Designing a minibinder against acylphosphatase

A phenylalanine on a surface loop is the landmark of this site on acylphosphatase. A glycine and a valine precede it, and positively charged side chains lie nearby. The binder, a 94-residue minibinder, meets this surface with its third and fourth helices. Every structure and binding effect described here is computed, not measured.

Target sequence: MFIYFPFRFSSLLLVLFTLSMGSLKLLSTEFEVYGIVQGVFFRKYTQQEATRLGLKGWCMNTQAGTVKGVLEGDANKVADMKTWLQTKGSPQSRIDKTEFKNEKEIQKLTFDDFKIKR

Starting binder: EELVEEAKKEVREGNFSLYFKILLKTKDELIRDNMITVLKLYRRAKAELKKVEKSKPKSEEEKKEKEAKIKDLKEKLSILQKAMIEGIKKAAAQ

The two are predicted to dock like this:
Amino acid sequence: MFIYFPFRFSSLLLVLFTLSMGSLKLLSTEFEVYGIVQGVFFRKYTQQEATRLGLKGWCMNTQAGTVKGVLEGDANKVADMKTWLQTKGSPQSRIDKTEFKNEKEIQKLTFDDFKIKR
Amino acid sequence: EELVEEAKKEVREGNFSLYFKILLKTKDELIRDNMITVLKLYRRAKAELKKVEKSKPKSEEEKKEKEAKIKDLKEKLSILQKAMIEGIKKAAAQ
């Protein structure tokens, strides 16, 4: 059965569906960064980059000498931030490894900004 | 300005008197916390380096492990020293 849509309605529905499938997917993930990541302003640069990407959450120094936190936001921007946490970090940092866990789709953001926890 | 440049010079020479003076005057909590943290980590790494340098390996395997550890600690000290200098810069920009 061929259903005729005016090009205006059909194109709009396809665009909205595509955006819903890609750009509206919200992820939450936990992270922990290992290496020389404390005392090098890693938390500040993490906050700056997460904010630039429109991501929410938090990060903090741990007693084990790592930086841990949570990221929430658009799936594509979460992917970009994960790459940043694995390969770049703050200018003076040395990233030895980064772990991500408890990644899940969420329906609503639970943070309204990206904060540094002390 | 002269104090800031002298503090950076002192840090490169392993003297932290002016660094500590700047740290104590710093009101920004994040900058102060990073400056405290990097100084603590530097002192720990320097003490560990001295300990490792005095150790006496009993095998070729232990000798290689000692050499690798010394190399890593020296790299860490270099990174932490640069971070102390960055802390001075950030404190002065307040």
């Amino acid at each position: 059965m061929f259903i005729y849509f005016p090009f205006r309605f059909s194109s709009l529905l396809l665009v909205l569906f595509t955006l819903s499938m890609g750009s509206l997917k919200l992820l939450s993930t936990e992270f922990e960064v290992y290496g020389i990541v404390q005392g090098v302003f890693f938390r500040k640069y993490t906050q700056q980059e997460a904010t630039r990407l429109g991501l929410k959450g938090w990060c903090m120094n741990t007693q084990a000498g790592t930086v841990k936190g949570v990221l929430e936001g658009d799936a594509n921007k979460v992917a970009d931030m994960k790459t940043w946490l694995q390969t770049k970090g703050s200018p003076q940092s040395r990233i030895d490894k980064t772990e991500f866990k408890n990644e899940k789709e969420i329906q609503k953001l639970t943070f309204d900004d990206f904060k540094i926890k002390r | 300005e002269e104090l800031v440049e002298e503090a950076k010079k002192e840090v490169r020479e392993g003297n932290f008197s002016l660094y500590f003076k700047i740290l104590l005057k710093t009101k920004d909590e994040l900058i102060r916390d990073n400056m405290i943290t990097v100084l603590k980590l530097y002192r720990r790494a320097k003490a560990e380096l001295k300990k490792v340098e005095k150790s006496k390996p009993k095998s070729e395997e232990e000798k290689k492990e000692k050499e690798a550890k010394i190399k890593d600690l020296k790299e860490k000290l270099s990174i932490l020293q640069k971070a102390m200098i960055e802390g001075i810069k950030k404190a002065a920009a307040q």

At the outset, binder helix 3 lies along the target loop from Gln38 to Phe41, while helix 4 reaches from the target's Ile36 and Arg94 across to Phe41. Each step makes one or two replacements in the running best, which is initially the starting binder.

Is the K76A variant worse at binding the target than the running best?

Prediction: Yes, it is expected to be far worse. Lys76, on binder helix 4, rests against the target's Ile36, and with alanine there the binder has no reliable placement. The stem of a lysine is hydrocarbon, and cutting it to a methyl group probably leaves Ile36 uncovered. Lys76 stays.

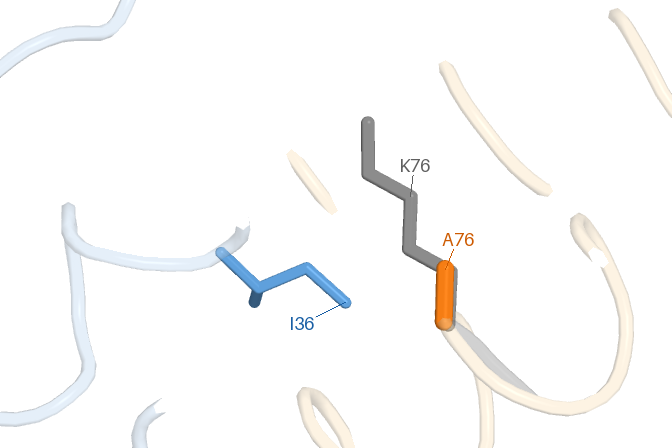
K76A is overlaid on the earlier design's pose near target Ile36, with the old side chain gray, the new one orange and the target's residues blue. The close-ups each come from a single predicted structure, whose polar contacts are dashed; the text goes by what most predictions agree on, which may be fewer bonds.

Should I prioritize N34F when choosing which binders to make?

Prediction: No, deprioritize it; modelled binding falls sharply. Asn34, on binder helix 3, sits against target Gly39 and Phe41 and hydrogen-bonds to the Phe41 backbone. The variant finds no convincing bound arrangement. A phenyl ring cannot make that bond and is probably too bulky so close to the loop.

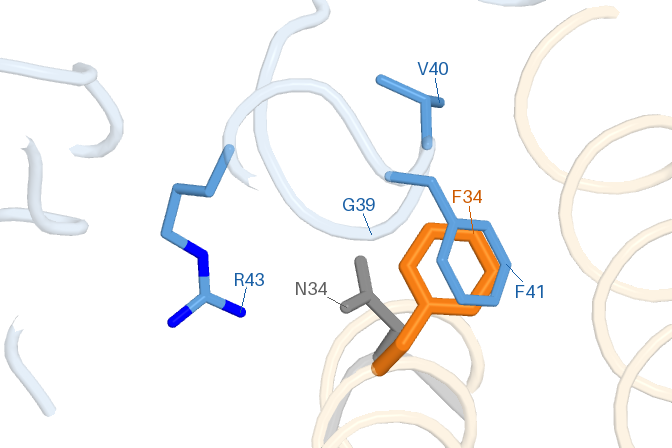
N34F is overlaid on the earlier pose, beside target Gly39, Val40, Phe41 and Arg43.

Can the variant with T37N and K76E out-bind the running best?

Prediction: No, it is predicted to fall far short. The binder's Thr37, on helix 3, contacts target Gln38 and Gly39, while its Lys76 covers Ile36. Asparagine lacks threonine's methyl group, and glutamate brings a negative charge toward a nonpolar side chain. Either could hurt, but the variant's position is too uncertain to show new contacts, and neither replacement is kept.

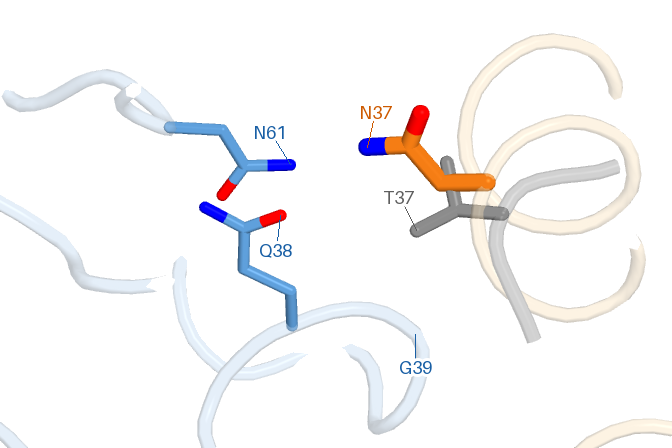
T37N is shown with target Gln38, Gly39 and Asn61.

Does combining L41N with K90E raise binding?

Prediction: It doesn't; it lowers computed binding greatly. Leu41, on binder helix 3, leans on target Gln38, which asparagine only grazes. On helix 4, Glu90 still meets target Phe41 as Lys90 does. The lost leucine contact is a plausible cause, though the charge reversal may also matter. Both replacements are dropped.

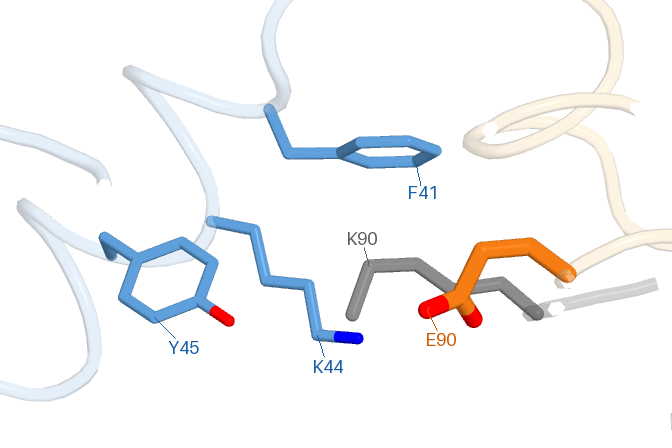
K90E is shown with target Phe41, Lys44 and Tyr45.

What's the effect of K76I with E86V on binding to the target?

Prediction: Negative, and by a large modelled margin. Both positions are on binder helix 4, where Lys76 touches target Ile36 and Glu86 has no consistent partner. Isoleucine might seem a natural match for Ile36, yet the variant settles into no dependable position. The contacts do not reveal which replacement is responsible, and both are discarded.

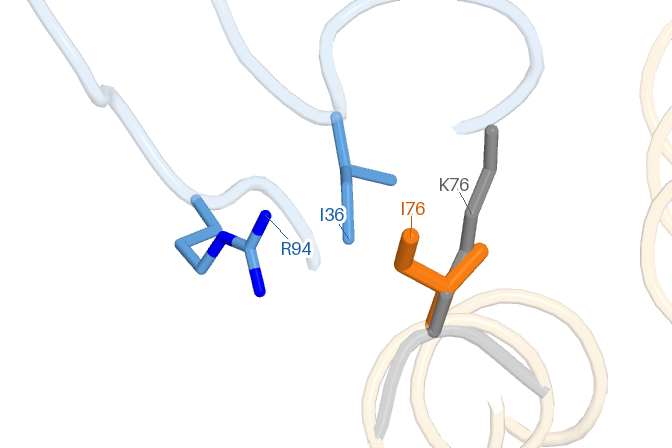
K76I is overlaid on the earlier pose, near target Ile36 and Arg94.

Is the variant with N34Q and K90E worse at binding than the running best?

Prediction: Yes, it is computed to be much worse, with no trustworthy bound structure. Glutamine keeps the amide of the binder's Asn34 but holds it one carbon farther out, which may spoil the bond to the target's Phe41 backbone. K90E, which reverses a charge beside Phe41, has now appeared in two poor variants, though never alone. The starting binder remains the running best.

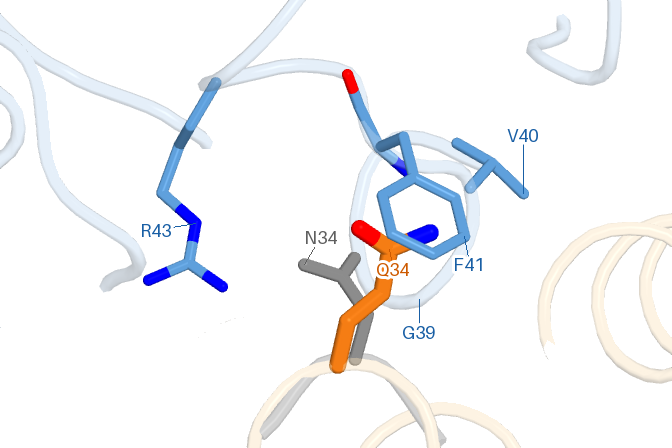
N34Q is overlaid on the earlier pose, beside target Gly39, Val40, Phe41 and Arg43.

Should I prioritize L30H?

Prediction: No, deprioritize it; expected binding drops steeply. Leu30, on binder helix 3, nestles against target Lys44 and Ile116. Histidine merely brushes these, along with Phe41 and Arg118. Its polar, rigid ring may be an awkward fit among nonpolar and positively charged neighbors.

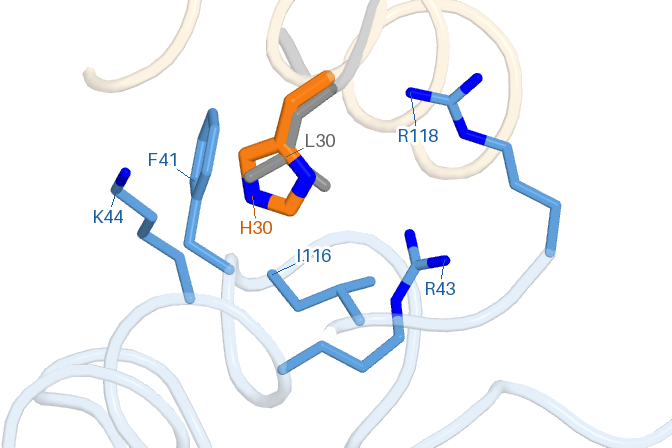
L30H is shown with target Phe41, Arg43, Lys44, Ile116 and Arg118.

Can the variant with E86V and G87L out-bind the running best?

Prediction: No, its modelled binding falls far short. On binder helix 4, Glu86 has no lasting contact and Gly87 just skims target Phe41. The variant cannot be placed with confidence. Leucine may crowd the loop where glycine leaves room, but E86V is also shared with an earlier poor variant, so the cause is unresolved. Neither is carried forward.

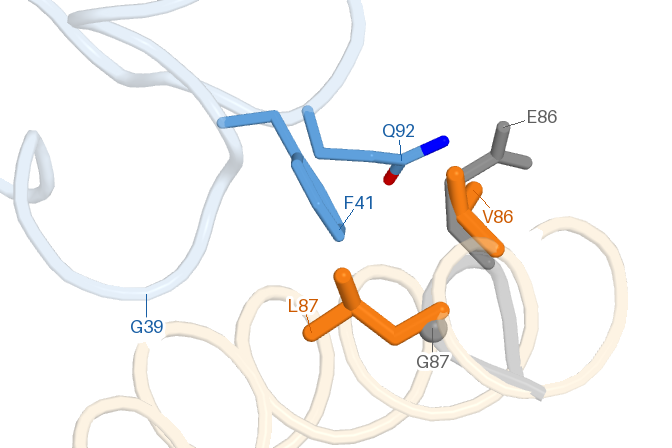
E86V and G87L are overlaid on the earlier pose, near target Gly39, Phe41 and Gln92.

Does N34D raise binding?

Prediction: It does; computed binding plainly improves. The binder's Asp34 keeps asparagine's contacts with target Gly39 and Phe41, including the backbone hydrogen bond, and adds a salt bridge to Arg43. Aspartate is nearly the same size as asparagine, so it seems to supply a complementary charge without the extra reach of glutamine or phenylalanine. Elsewhere, binder Ala83 now meets target Gln92 and binder Glu86 hydrogen-bonds to target Tyr45, while binder Leu30 loses its hold on Lys44. The N34D variant becomes the running best.

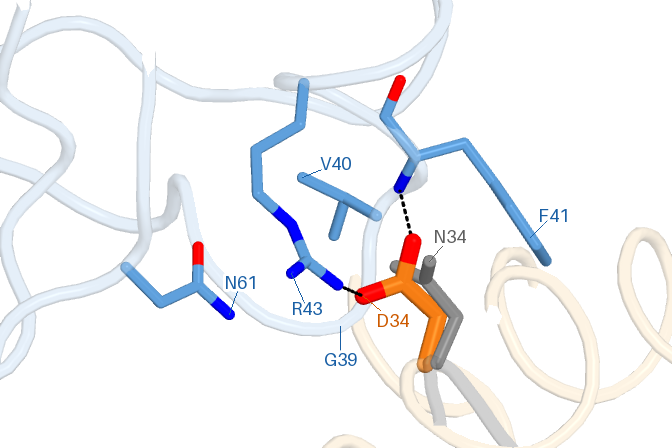
N34D is shown with target Gly39, Val40, Phe41, Arg43 and Asn61.

What's the effect of A83V on binding?

Prediction: Negative, and the expected loss is large. Ala83, on binder helix 4, tucks against target Val40 and Gln92, whereas the valine variant has no well-defined position on the target. The space probably suits only a small side chain, and valine is also less at home in a helix. Ala83 stays.

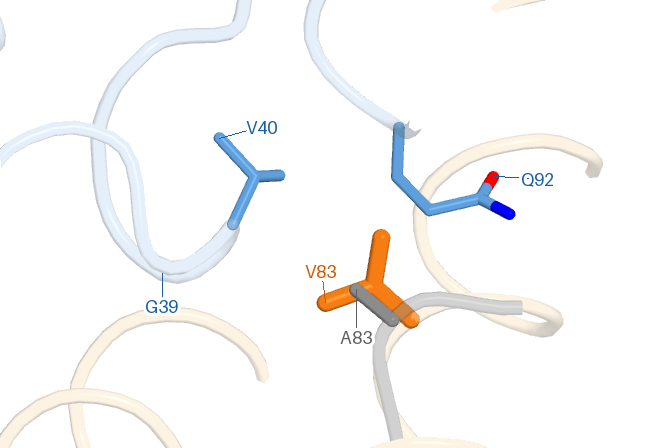
A83V is shown with target Gly39, Val40 and Gln92.

Is the variant with K8I and V38A worse at binding than the running best?

Prediction: No, it is predicted to be better. Position 8, on binder helix 1, has no stable target contact before or after. On helix 3, Ala38 lies against target Gly39 just as Val38 does, and binder Asp34 loses its hydrogen bond to the Phe41 backbone. These contacts do not explain the gain. Alanine may fit the loop more comfortably, or isoleucine may help the binder's own fold. Both replacements join N34D in the running best.

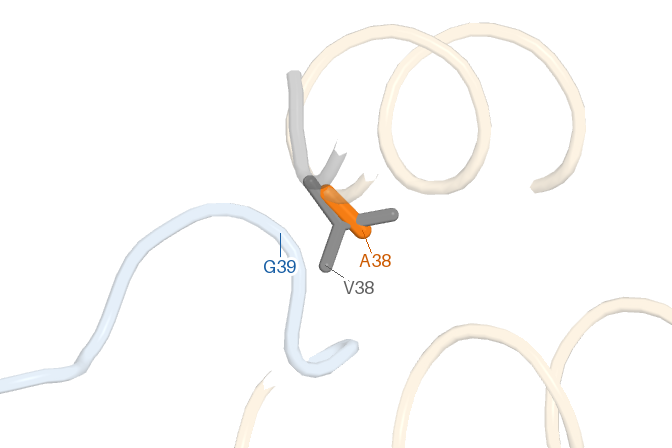
V38A is shown with target Gly39.

Should I prioritize I79T together with A83E?

Prediction: No, deprioritize the pair; modelled binding falls a long way. Ile79, on binder helix 4, lies across target Ile36 and Arg94, but threonine meets Gln92 instead. Glu83 retains alanine's contacts with target Val40 and Gln92. Although binder Glu29 picks up target Arg118, binder Asp34 loses its packing and backbone hydrogen bond with Gly39, and binder Glu86 leaves Phe41. Less nonpolar surface at 79, more bulk at 83, or both may shift the binder on the loop.

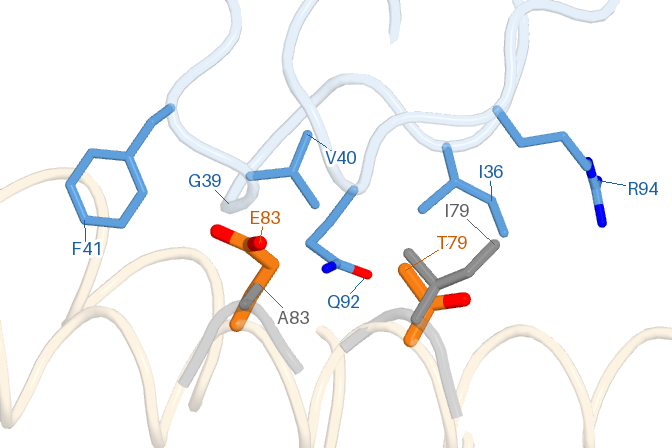
A83E and I79T are shown with target Ile36, Gly39, Val40, Phe41, Gln92 and Arg94.

Can the K76T variant out-bind the running best?

Prediction: No, it roughly ties in computed binding. Threonine at binder position 76 touches target Ile36 as lysine does. This suggests that covering Ile36 matters more than carrying a positive charge, although the comparison with K76A involves a different running best. With nothing gained, Lys76 stays.

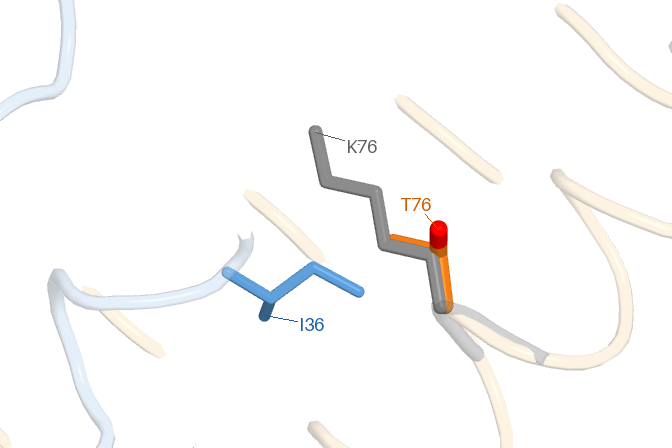
K76T is shown with target Ile36.

Does combining L30A with D72S raise binding?

Prediction: It doesn't; predicted binding is about flat. The binder's Ala30 scarcely reaches target Ile116, leucine's partner, and Ser72 on helix 4 gives up aspartate's salt bridge to target Arg94. Binder Ile79 also leaves Arg94. In exchange, target Lys44 gains a salt bridge from binder Asp28 and contact with binder Ile31, and the hydrogen bond from binder Asp34 moves from the Gly39 backbone to that of Phe41. The gains may offset the losses. Neither replacement is kept.

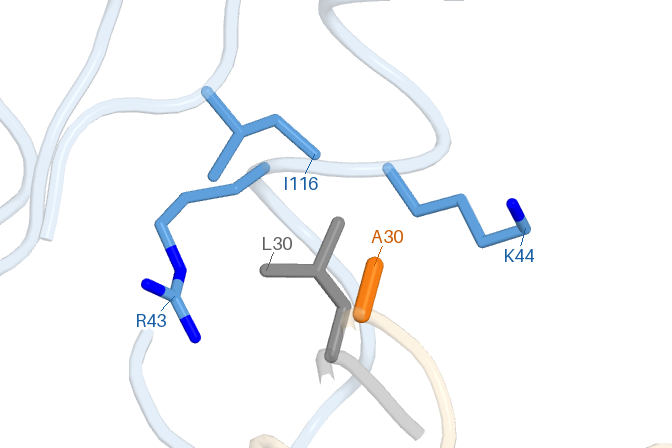
L30A is shown with target Arg43, Lys44 and Ile116.

What's the effect of D72Y on binding?

Prediction: Neutral, with little modelled change. The binder's Asp72 forms a salt bridge with target Arg94, whereas tyrosine lies against Ile36 and Arg94, and binder Ile79 loses its Arg94 contact. Aromatic packing apparently substitutes for the charge pair without improving on it. Asp72 stays.

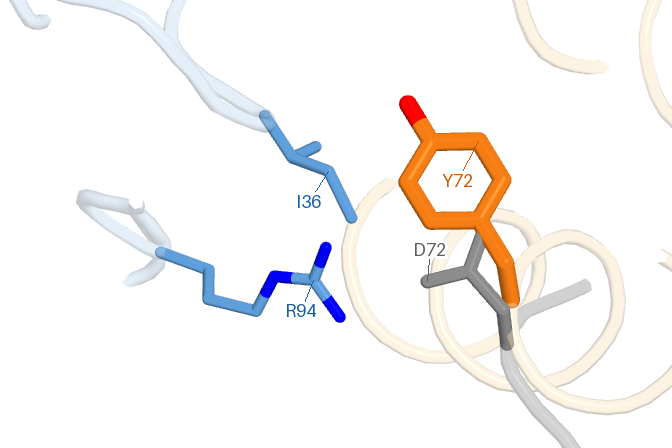
D72Y is shown with target Ile36 and Arg94.

Is the variant with D28G and K82F worse at binding than the running best?

Prediction: No, it is expected to be about equivalent. Asp28, in a binder loop, only grazes target Lys44, and glycine makes no regular contact. Lys82, on binder helix 4, rests on target Gln92, which phenylalanine hardly reaches. Both contacts appear peripheral, and the running best is unchanged.

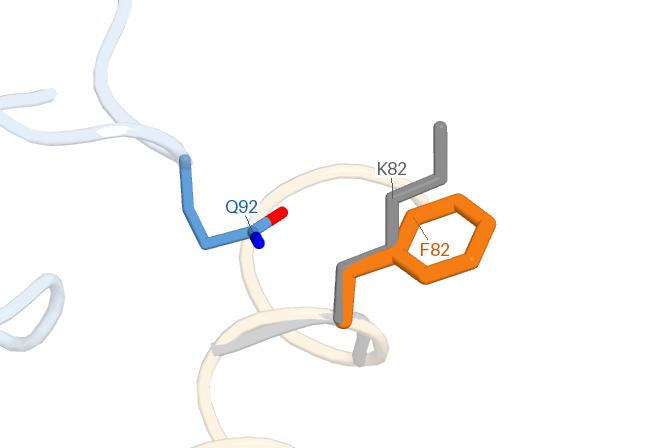
K82F is shown with target Gln92.

The best design overall carries K8I, N34D and V38A. It is predicted to bind far better than the starting binder, and its interface is modelled with confidence.

Final binder: EELVEEAIKEVREGNFSLYFKILLKTKDELIRDDMITALKLYRRAKAELKKVEKSKPKSEEEKKEKEAKIKDLKEKLSILQKAMIEGIKKAAAQ

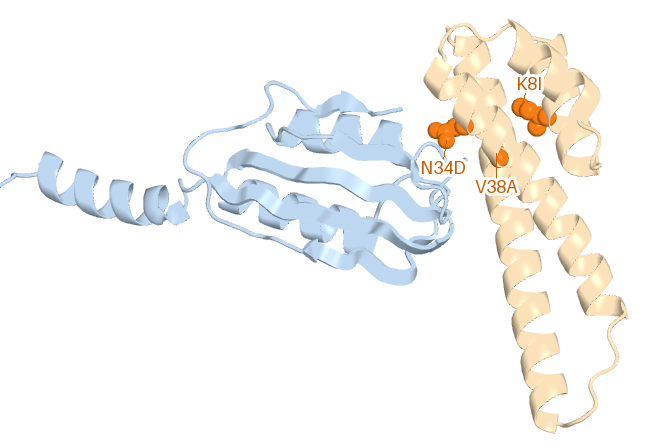
The final complex is shown with the target pale blue, the binder pale orange and the side chains that differ from the start as orange spheres.

What does this target want from a binder?

The predictions favor a close fit around the target loop from Gln38 to Phe41. At binder position 34 they prefer a short, acidic side chain: Asp34 hydrogen-bonds to the loop's backbone and joins Asp33 in pairing with target Arg43. Alanine suits binder position 83, against Val40 and Gln92. It also fits at 38, against Gly39, though its benefit there is not separated from K8I. The best design keeps Thr37 and Leu41 against target Gln38, and Glu86 and Lys90 against target Phe41 and Tyr45, but these positions are only ever changed alongside another.

Around the target's Ile36, the predictions favor side chains that offer some hydrocarbon, such as lysine or threonine at binder position 76 and probably isoleucine at 79. The binder's Asp72 and Glu75 pair with target Arg94, although position 72 also accepts tyrosine. Positions 28 and 82 appear forgiving, and position 30 tolerates alanine in the company of D72S.

The predictions argue most clearly against a bulky ring at 34, valine at 83, histidine at 30 and alanine at 76. K90E and E86V also deserve caution, since every variant carrying either is predicted to bind far worse, though neither is tried alone.